Mutating a minibinder against a YbhB/YbcL family protein

The starting design is a 66-residue minibinder with strands, connecting loops and a helix. It has no reliably modelled position on its target, a YbhB/YbcL family Raf kinase inhibitor-like protein. All structures and binding outcomes here are computed, and none is measured in an experiment.

Target sequence: MTLELKSAAFTPGSDIPKKFTCDGPDVSPALSWSELPANTQSISLIMDDPDAPAGTWVHWVLYDLPATMRELPENVPKDRELKNSARQGSNDFGRIGYGGPCPPPGRAHRYFFKLYALDAKTNLGPGATKAELERAMKGHILAQGELMGRYKR

Starting design: MKVEDLKVGKWQKAELYDEDEKKNVDGTVFKHINDKGKPIFLLEFDGKRQFAYSEEELKKYLIKII

Structure prediction before any mutation:
């Protein structure tokens, strides 16, 4: 039930490089993951920050990735639908796709990339929220993994 | 200016106060409401991003909605 999720850009628990934050180009980091269960039909990803002052801040909602994928490249386009037919939802910056760490100056926040192997496609339209994706995933999760990085300004 | 006039979940054009440069600049403002009903505001101008975590704090930087 547990997947390994990693990035070549930072080790688990370490700082997310400025490149992937609002202090740089604000592009998504490359991600890779371990082998999925054989009956996986789609892959979903949620990135969020539970340490934000007003509660969890959603940075990235991505769903219906092909089950054959083992990685995402750096700088996934901020499009509602990707070339592989995966779709991206709304983040809490009011935008589609990846929005990088941008915490208030002070203590580091923890940013969690969460990957889910599903036994079905969600069939959600583009622009779904985290809550809508979580509802669609309920009862369909075959395996999941997470990667945590830190960032402070 | 009325903070209540900000639409939730939409970026709106605004005149903002840049405290570092001590001048007004054109930019955008965004209102987000979290699961607890608490508002958070983002302000973007001149390649910068700034948060305000209350209406009182926002009023220091939001001059008017354009």

Each trial mutates the reference, the best design so far, and is compared with it. Mutations are always in the binder, and target residues are identified as such.

Problem 1. If we introduce N34Q, I40V and E44I, should we expect the binder to improve?

Solution. No, expect a decline. The mutations lengthen an amide on strand 2, and on strand 3 they trim a hydrophobic side chain and remove a negative charge. Neither design docks reliably, so contacts cannot explain the difference.

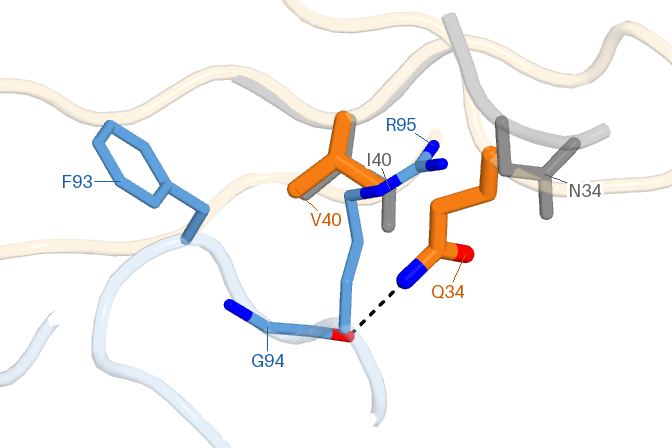
N34Q and I40V near target F93, G94 and R95, with the old binder laid onto the new pose; close-ups show old side chains in gray, new ones in orange and target residues in blue. Dashes in these pictures mark polar contacts in a single prediction; the text counts only contacts that most of the models share.

Problem 2. After F30L, R49L and F51V, how well is this binder predicted to bind?

Solution. Probably less well than before. Aromatic rings on strands 2 and 4 and an arginine on strand 4 give way to smaller aliphatic groups. The pose remains uncertain, and no mutation can be singled out.

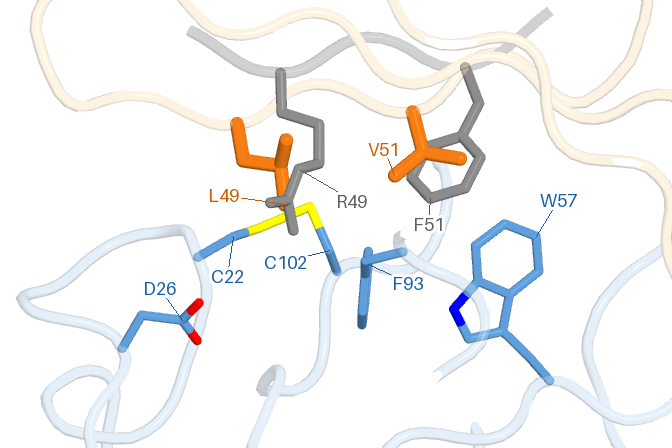
R49L and F51V with target C22, D26, W57, F93 and C102.

Problem 3. Would you expect K38N, L42T and R49T to loosen the binder's hold on the target?

Solution. Yes, the predicted hold loosens. Short polar side chains replace a lysine and a leucine on strand 3 and the arginine on strand 4. No dependable interface emerges to show which change matters.

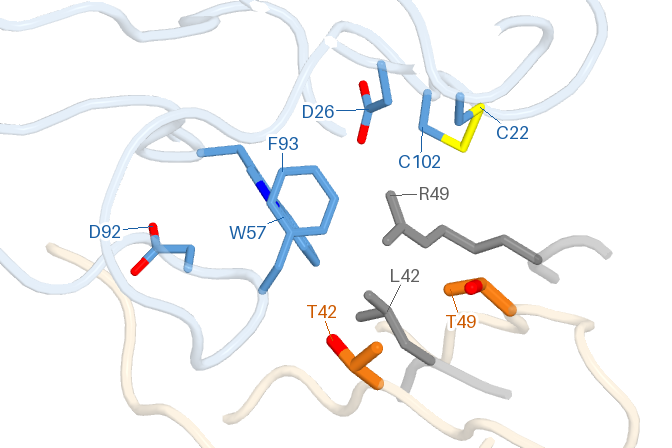
L42T and R49T beside target C22, D26, W57, D92, F93 and C102.

Problem 4. Determine whether the variant with H32Y and Y53W retains, exceeds or falls short of the reference's predicted binding.

Solution. It falls short. Larger rings on strand 2 and in a loop offer more surface for packing, but the binder still finds no settled position.

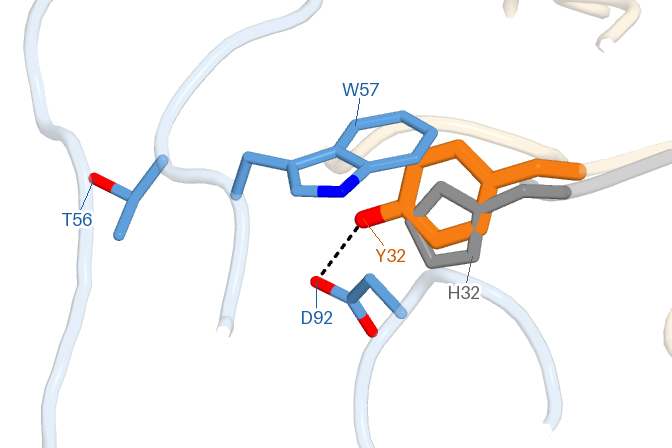
H32Y with target T56, W57 and D92.

Problem 5. Could F30A boost the binder's predicted affinity?

Solution. No, it likely reduces binding. Alanine cuts this strand 2 side chain back to a methyl group. Lost hydrophobic surface is a possible cause, though neither design has trustworthy contacts.

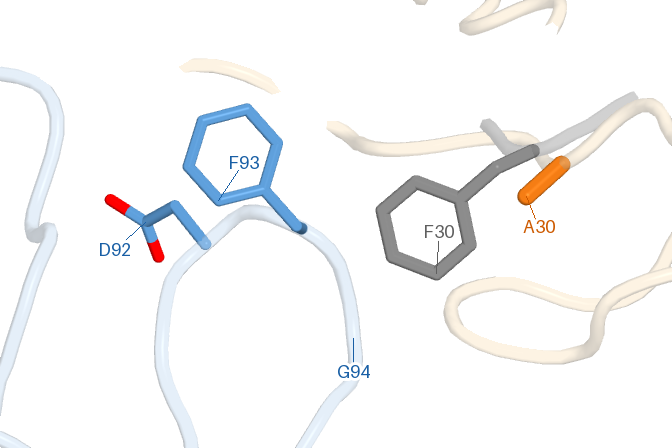
F30A near target D92, F93 and G94.

Problem 6. If we introduce F30E, should we expect an improvement?

Solution. No, a decline is expected. The same strand position now carries an acid, which is costly to bury without a partner. Whether that happens here is unknown, since the pose is unresolved.

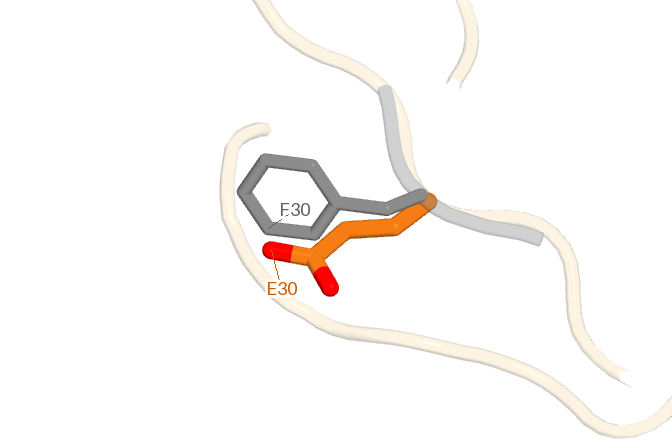
F30E, with the old binder laid onto the new pose and no target residue close enough to draw.

Problem 7. After H32M, I40W and R49L, how well should the binder bind?

Solution. Probably less well, by prediction. These mutations make strands 2, 3 and 4 greasier or bulkier. Added hydrophobic surface helps only where it fits, and no convincing fit appears.

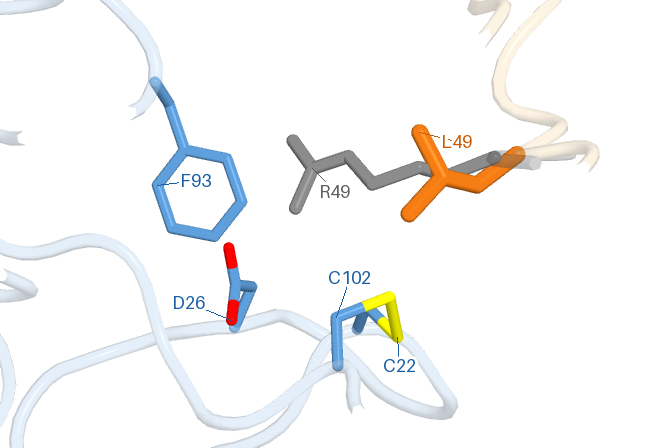
R49L with target C22, D26, F93 and C102.

Problem 8. Would you expect L42P to loosen the binder's hold?

Solution. Yes, it is predicted to loosen. Proline lacks the backbone NH used in strand pairing and may distort strand 3. That inference comes from general chemistry, as there is no reliable pose to inspect.

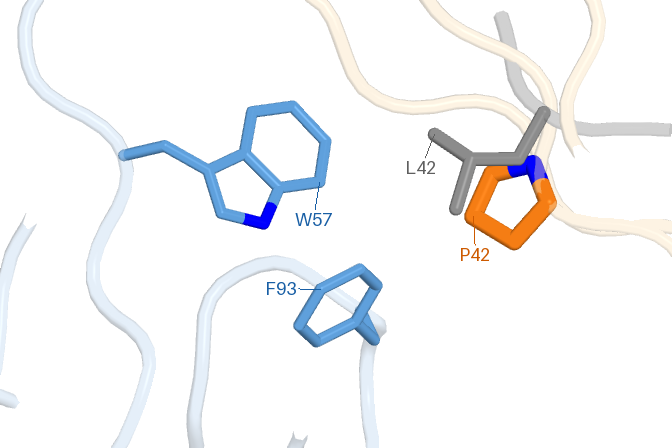
L42P beside target W57 and F93.

Problem 9. Does the F30V variant retain, exceed or fall short of the reference's computed binding?

Solution. It falls short, and its placement stays uncertain. Valine is hydrophobic and suits a strand, yet it loses to phenylalanine as alanine and glutamate do. This suggests that the large ring is useful at position 30.

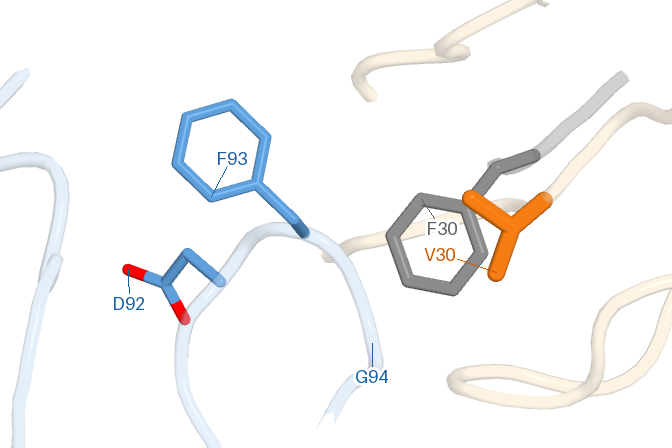
F30V with target D92, F93 and G94.

Problem 10. Could F30Y with E44Q boost predicted binding?

Solution. No, the pair likely reduces it. The strand 2 ring gains a hydroxyl while the strand 3 acid becomes a neutral amide. With no settled pose and both changes made together, this does not show that tyrosine itself is unsuitable.

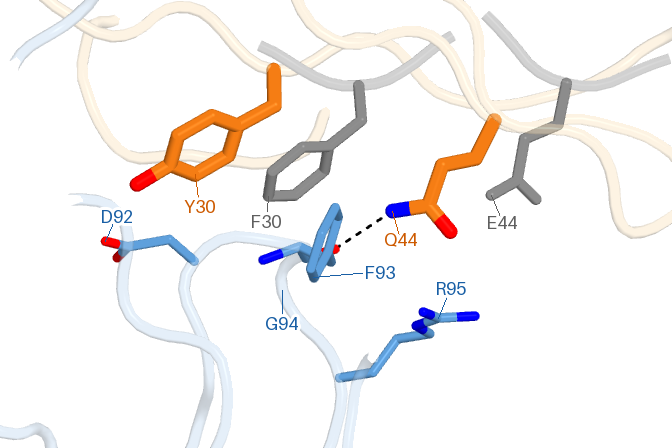
F30Y and E44Q near target D92, F93, G94 and R95.

Problem 11. If we introduce K38N, R49F and Y53K, should we expect the binder to improve?

Solution. No, expect a decline. Positive charges leave strands 3 and 4, a ring arrives on strand 4, and a loop trades its ring for lysine. There are no dependable contacts to account for the result, so the starting design remains the reference.

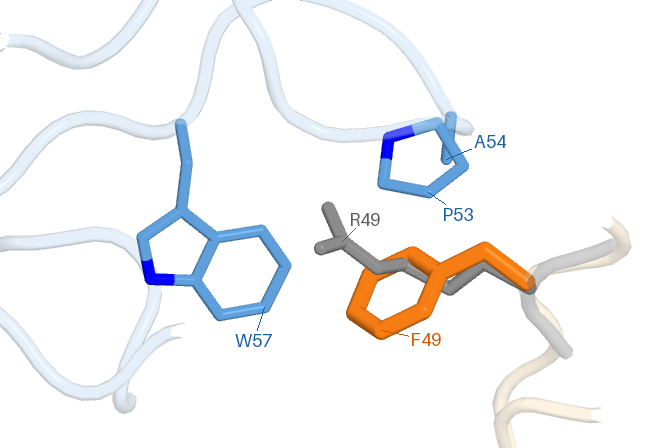
R49F near target P53, A54 and W57, with the old binder laid onto the new pose.

Problem 12. After N34S, D35E and L42V, how well is the binder predicted to bind?

Solution. Probably better than before. The previously unplaced binder now takes up a defined pose. S34 on strand 2 rests against target A54, and V42 on strand 3 meets the rings of target W57 and F93. The loop residue E35 makes no persistent contact.

Shorter side chains at 34 and 42 may let the strands approach the target more closely, although the mutations are not tested separately. All three are carried forward.

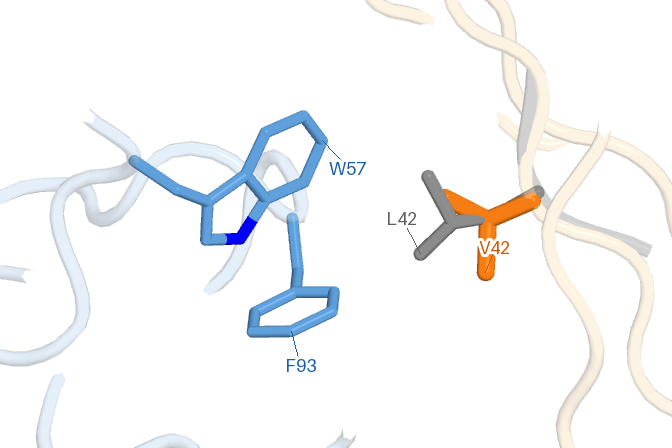
L42V with target W57 and F93.

Problem 13. Would you expect F51L to loosen the binder's hold?

Solution. No, the predicted hold tightens. On strand 4, F51 lies against target W57, F93 and C102. Leucine gives up C102 but keeps the aromatic partners.

Other contacts shift too. Binder W11 moves its hydrogen bond from the backbone of target F93 to that of G94. Binder E35 now touches target G55 and hydrogen-bonds to the backbone of target T56. Binder R49 leaves target C22 and is no longer close to the like charge of target R95. The smaller side chain may allow the whole binder to seat more comfortably. F51L joins the reference.

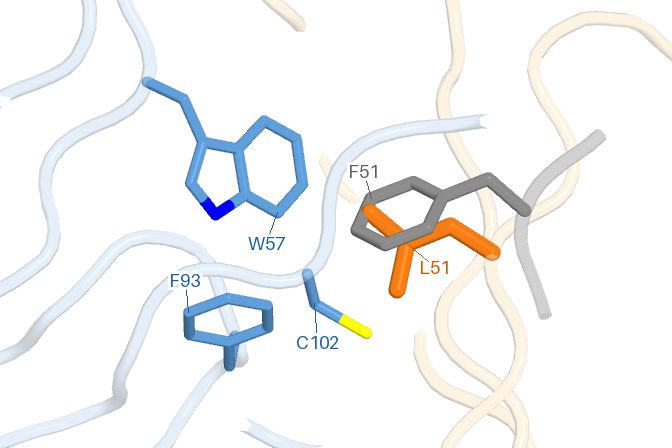
F51L beside target W57, F93 and C102.

Problem 14. Determine whether the variant with I40V and K60E retains, exceeds or falls short of the reference's predicted binding.

Solution. It exceeds it. On strand 3, I40 touches target A54 and W57, while V40 touches W57 alone. Position 60, on the helix, has no lasting target contact with either charge.

A closer fit or a change in overall charge could be responsible, and the contacts do not decide between them. I40V also appears in the losing set of trial 1, so it is no guarantee of a gain. Both mutations are kept.

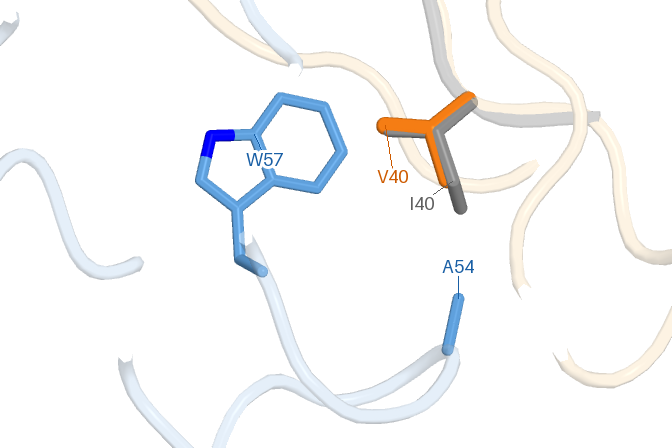
I40V with target A54 and W57.

Problem 15. Could V40L with E44K boost the binder's predicted affinity?

Solution. No, it likely reduces binding greatly, and the variant loses its defined pose. In the reference, these strand 3 residues do different jobs: V40 sits against target W57, and E44 forms a salt bridge with target R95.

Lysine would present a positive charge to that arginine, so repulsion is a plausible cause. Leucine may also fit the tryptophan less well, and the trial cannot separate these effects.

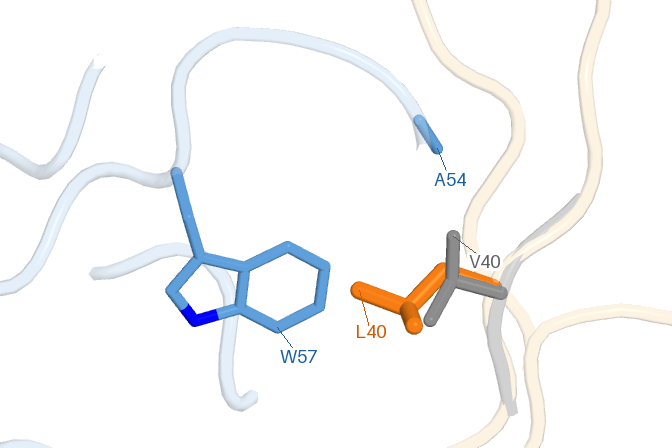
V40L near target A54 and W57, with the variant laid onto the earlier design's pose.

Problem 16. If we introduce H32F, E35Y and V40R, should we expect an improvement?

Solution. No, expect a steep decline, with no reliable pose remaining. In the reference, H32 on strand 2 touches target W57 and D92. The loop residue E35 lies against target G55 and T56 and hydrogen-bonds to the backbone and side chain of T56. V40 contacts target W57.

Phenylalanine removes a polar ring from beside an acid, tyrosine cannot reproduce the carboxylate's geometry, and arginine puts a long, charged group at a compact hydrophobic contact. Any of these could contribute.

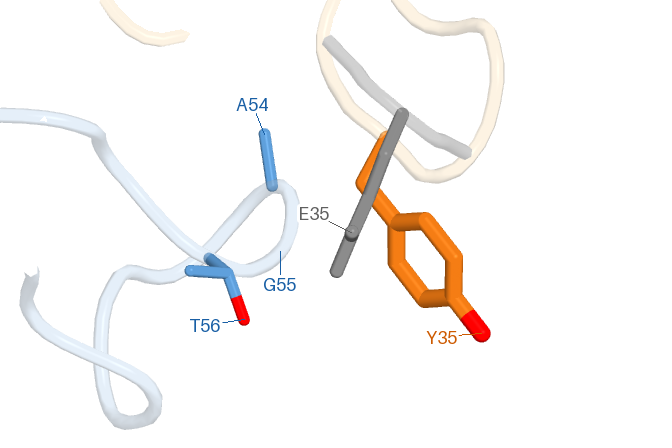
E35Y near target A54, G55 and T56, with the variant laid onto the earlier design's pose.

Problem 17. After K36H and Y53I, how well is the binder predicted to bind?

Solution. Probably far less well than before. Both positions are in loops. K36 reaches target A54 and G55, whereas histidine reaches only G55. Binder Y53 spans target P53 and P104, whereas isoleucine keeps only P53. Binder E35 also loses its hydrogen bond to the side chain of target T56, and binder K38 leaves target A54.

Aromatic rings pack well against prolines, so tyrosine may bridge a gap that isoleucine cannot. The loss still belongs to the pair of mutations.

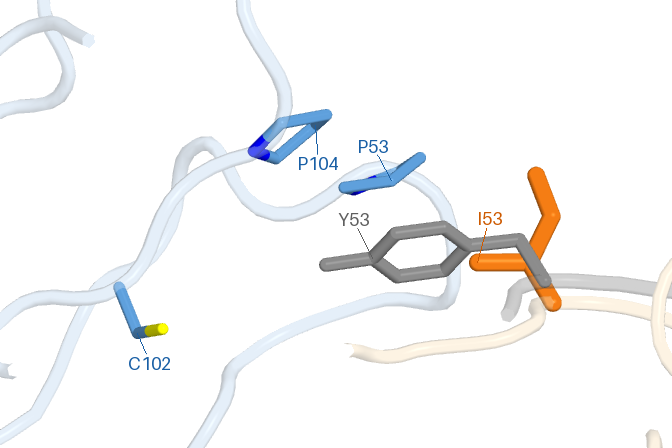
Y53I with target P53, C102 and P104.

Problem 18. Would you expect T28E to loosen the binder's hold?

Solution. No, it is expected to tighten. On strand 2, threonine only grazes target R95. Glutamate is longer and negatively charged, and it forms a salt bridge with that arginine. Because this mutation is made alone, the gain is its own, most likely through the new charge pairing. T28E is carried forward.

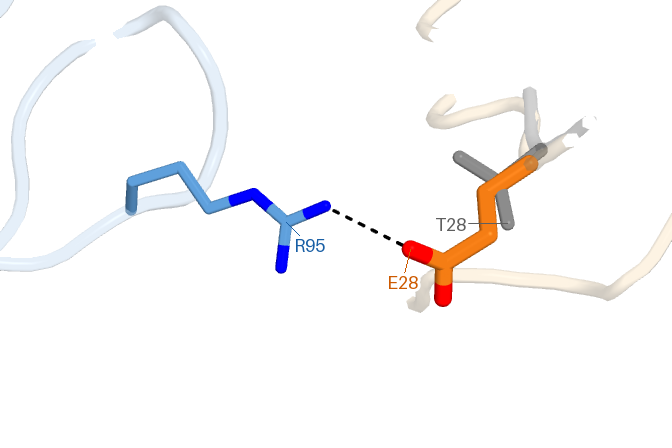
T28E beside target R95.

Problem 19. Does the V42T variant retain, exceed or fall short of the reference's predicted binding?

Solution. It falls far short. V42 on strand 3 contacts target W57 and F93, but threonine keeps only F93. Binder H32 also leaves target W57, and binder K38 leaves target A54. Some contacts are gained without making up the loss: binder W11 touches target G94, binder H32 hydrogen-bonds to target D92, and binder E35 touches target T56.

Threonine has nearly the shape of valine, with a hydroxyl in place of a methyl. The likely problem is therefore polarity against an aromatic patch. V42 stays.

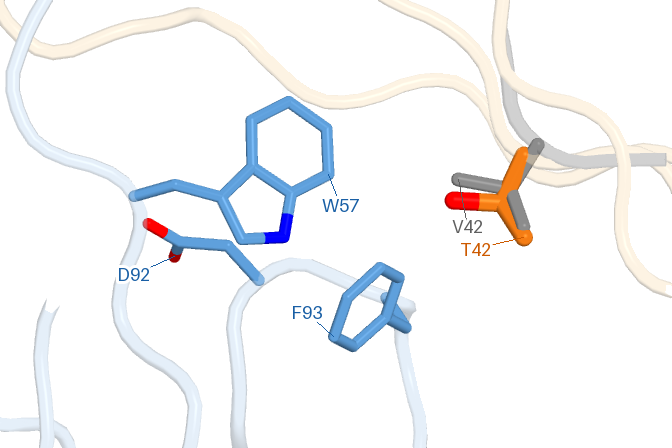
V42T with target W57, D92 and F93.

The best design overall comes from trial 18 and carries T28E, N34S, D35E, I40V, L42V, F51L and K60E. It is predicted to bind far better than the starting design, with a confidently modelled interface.

Final design: MKVEDLKVGKWQKAELYDEDEKKNVDGEVFKHISEKGKPVFVLEFDGKRQLAYSEEELKEYLIKII

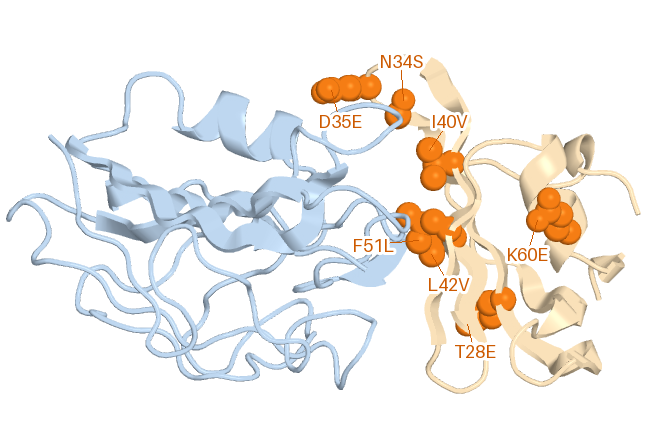
The whole final complex, with the target in pale blue, the binder in pale orange and the side chains that differ from the start as orange spheres.

The predictions favor a hydrophobic center of modest-sized side chains over target W57 and F93. Binder V40 meets W57, while V42 and L51 meet both rings. Single mutations support valine over threonine at 42 and leucine over phenylalanine at 51. Binder rings border this center, with F30 on target F93 and G94, H32 on target W57 and D92, and Y53 on target P53 and P104.

Around the center, the predictions favor matched charges and hydrogen-bonding groups. Binder E28 and E44 pair with target R95, while binder R49 pairs with target D26 and lies against target F93 and C102. Binder W11 hydrogen-bonds to the backbone of target G94 and rests on target R95. Along the target loop from A54 to T56, the small binder S34 hydrogen-bonds to the A54 backbone, binder E35 does so to T56, and binder K36 and K38 add packing.

The clearest change to avoid is a polar side chain at 42. Proline there, and alanine, valine or glutamate at 30, are also disfavored, though only in designs with uncertain poses. Combined mutations further caution against a positive charge at 44, a long or charged side chain at 40, and losing the acid at 35 or the ring at 53.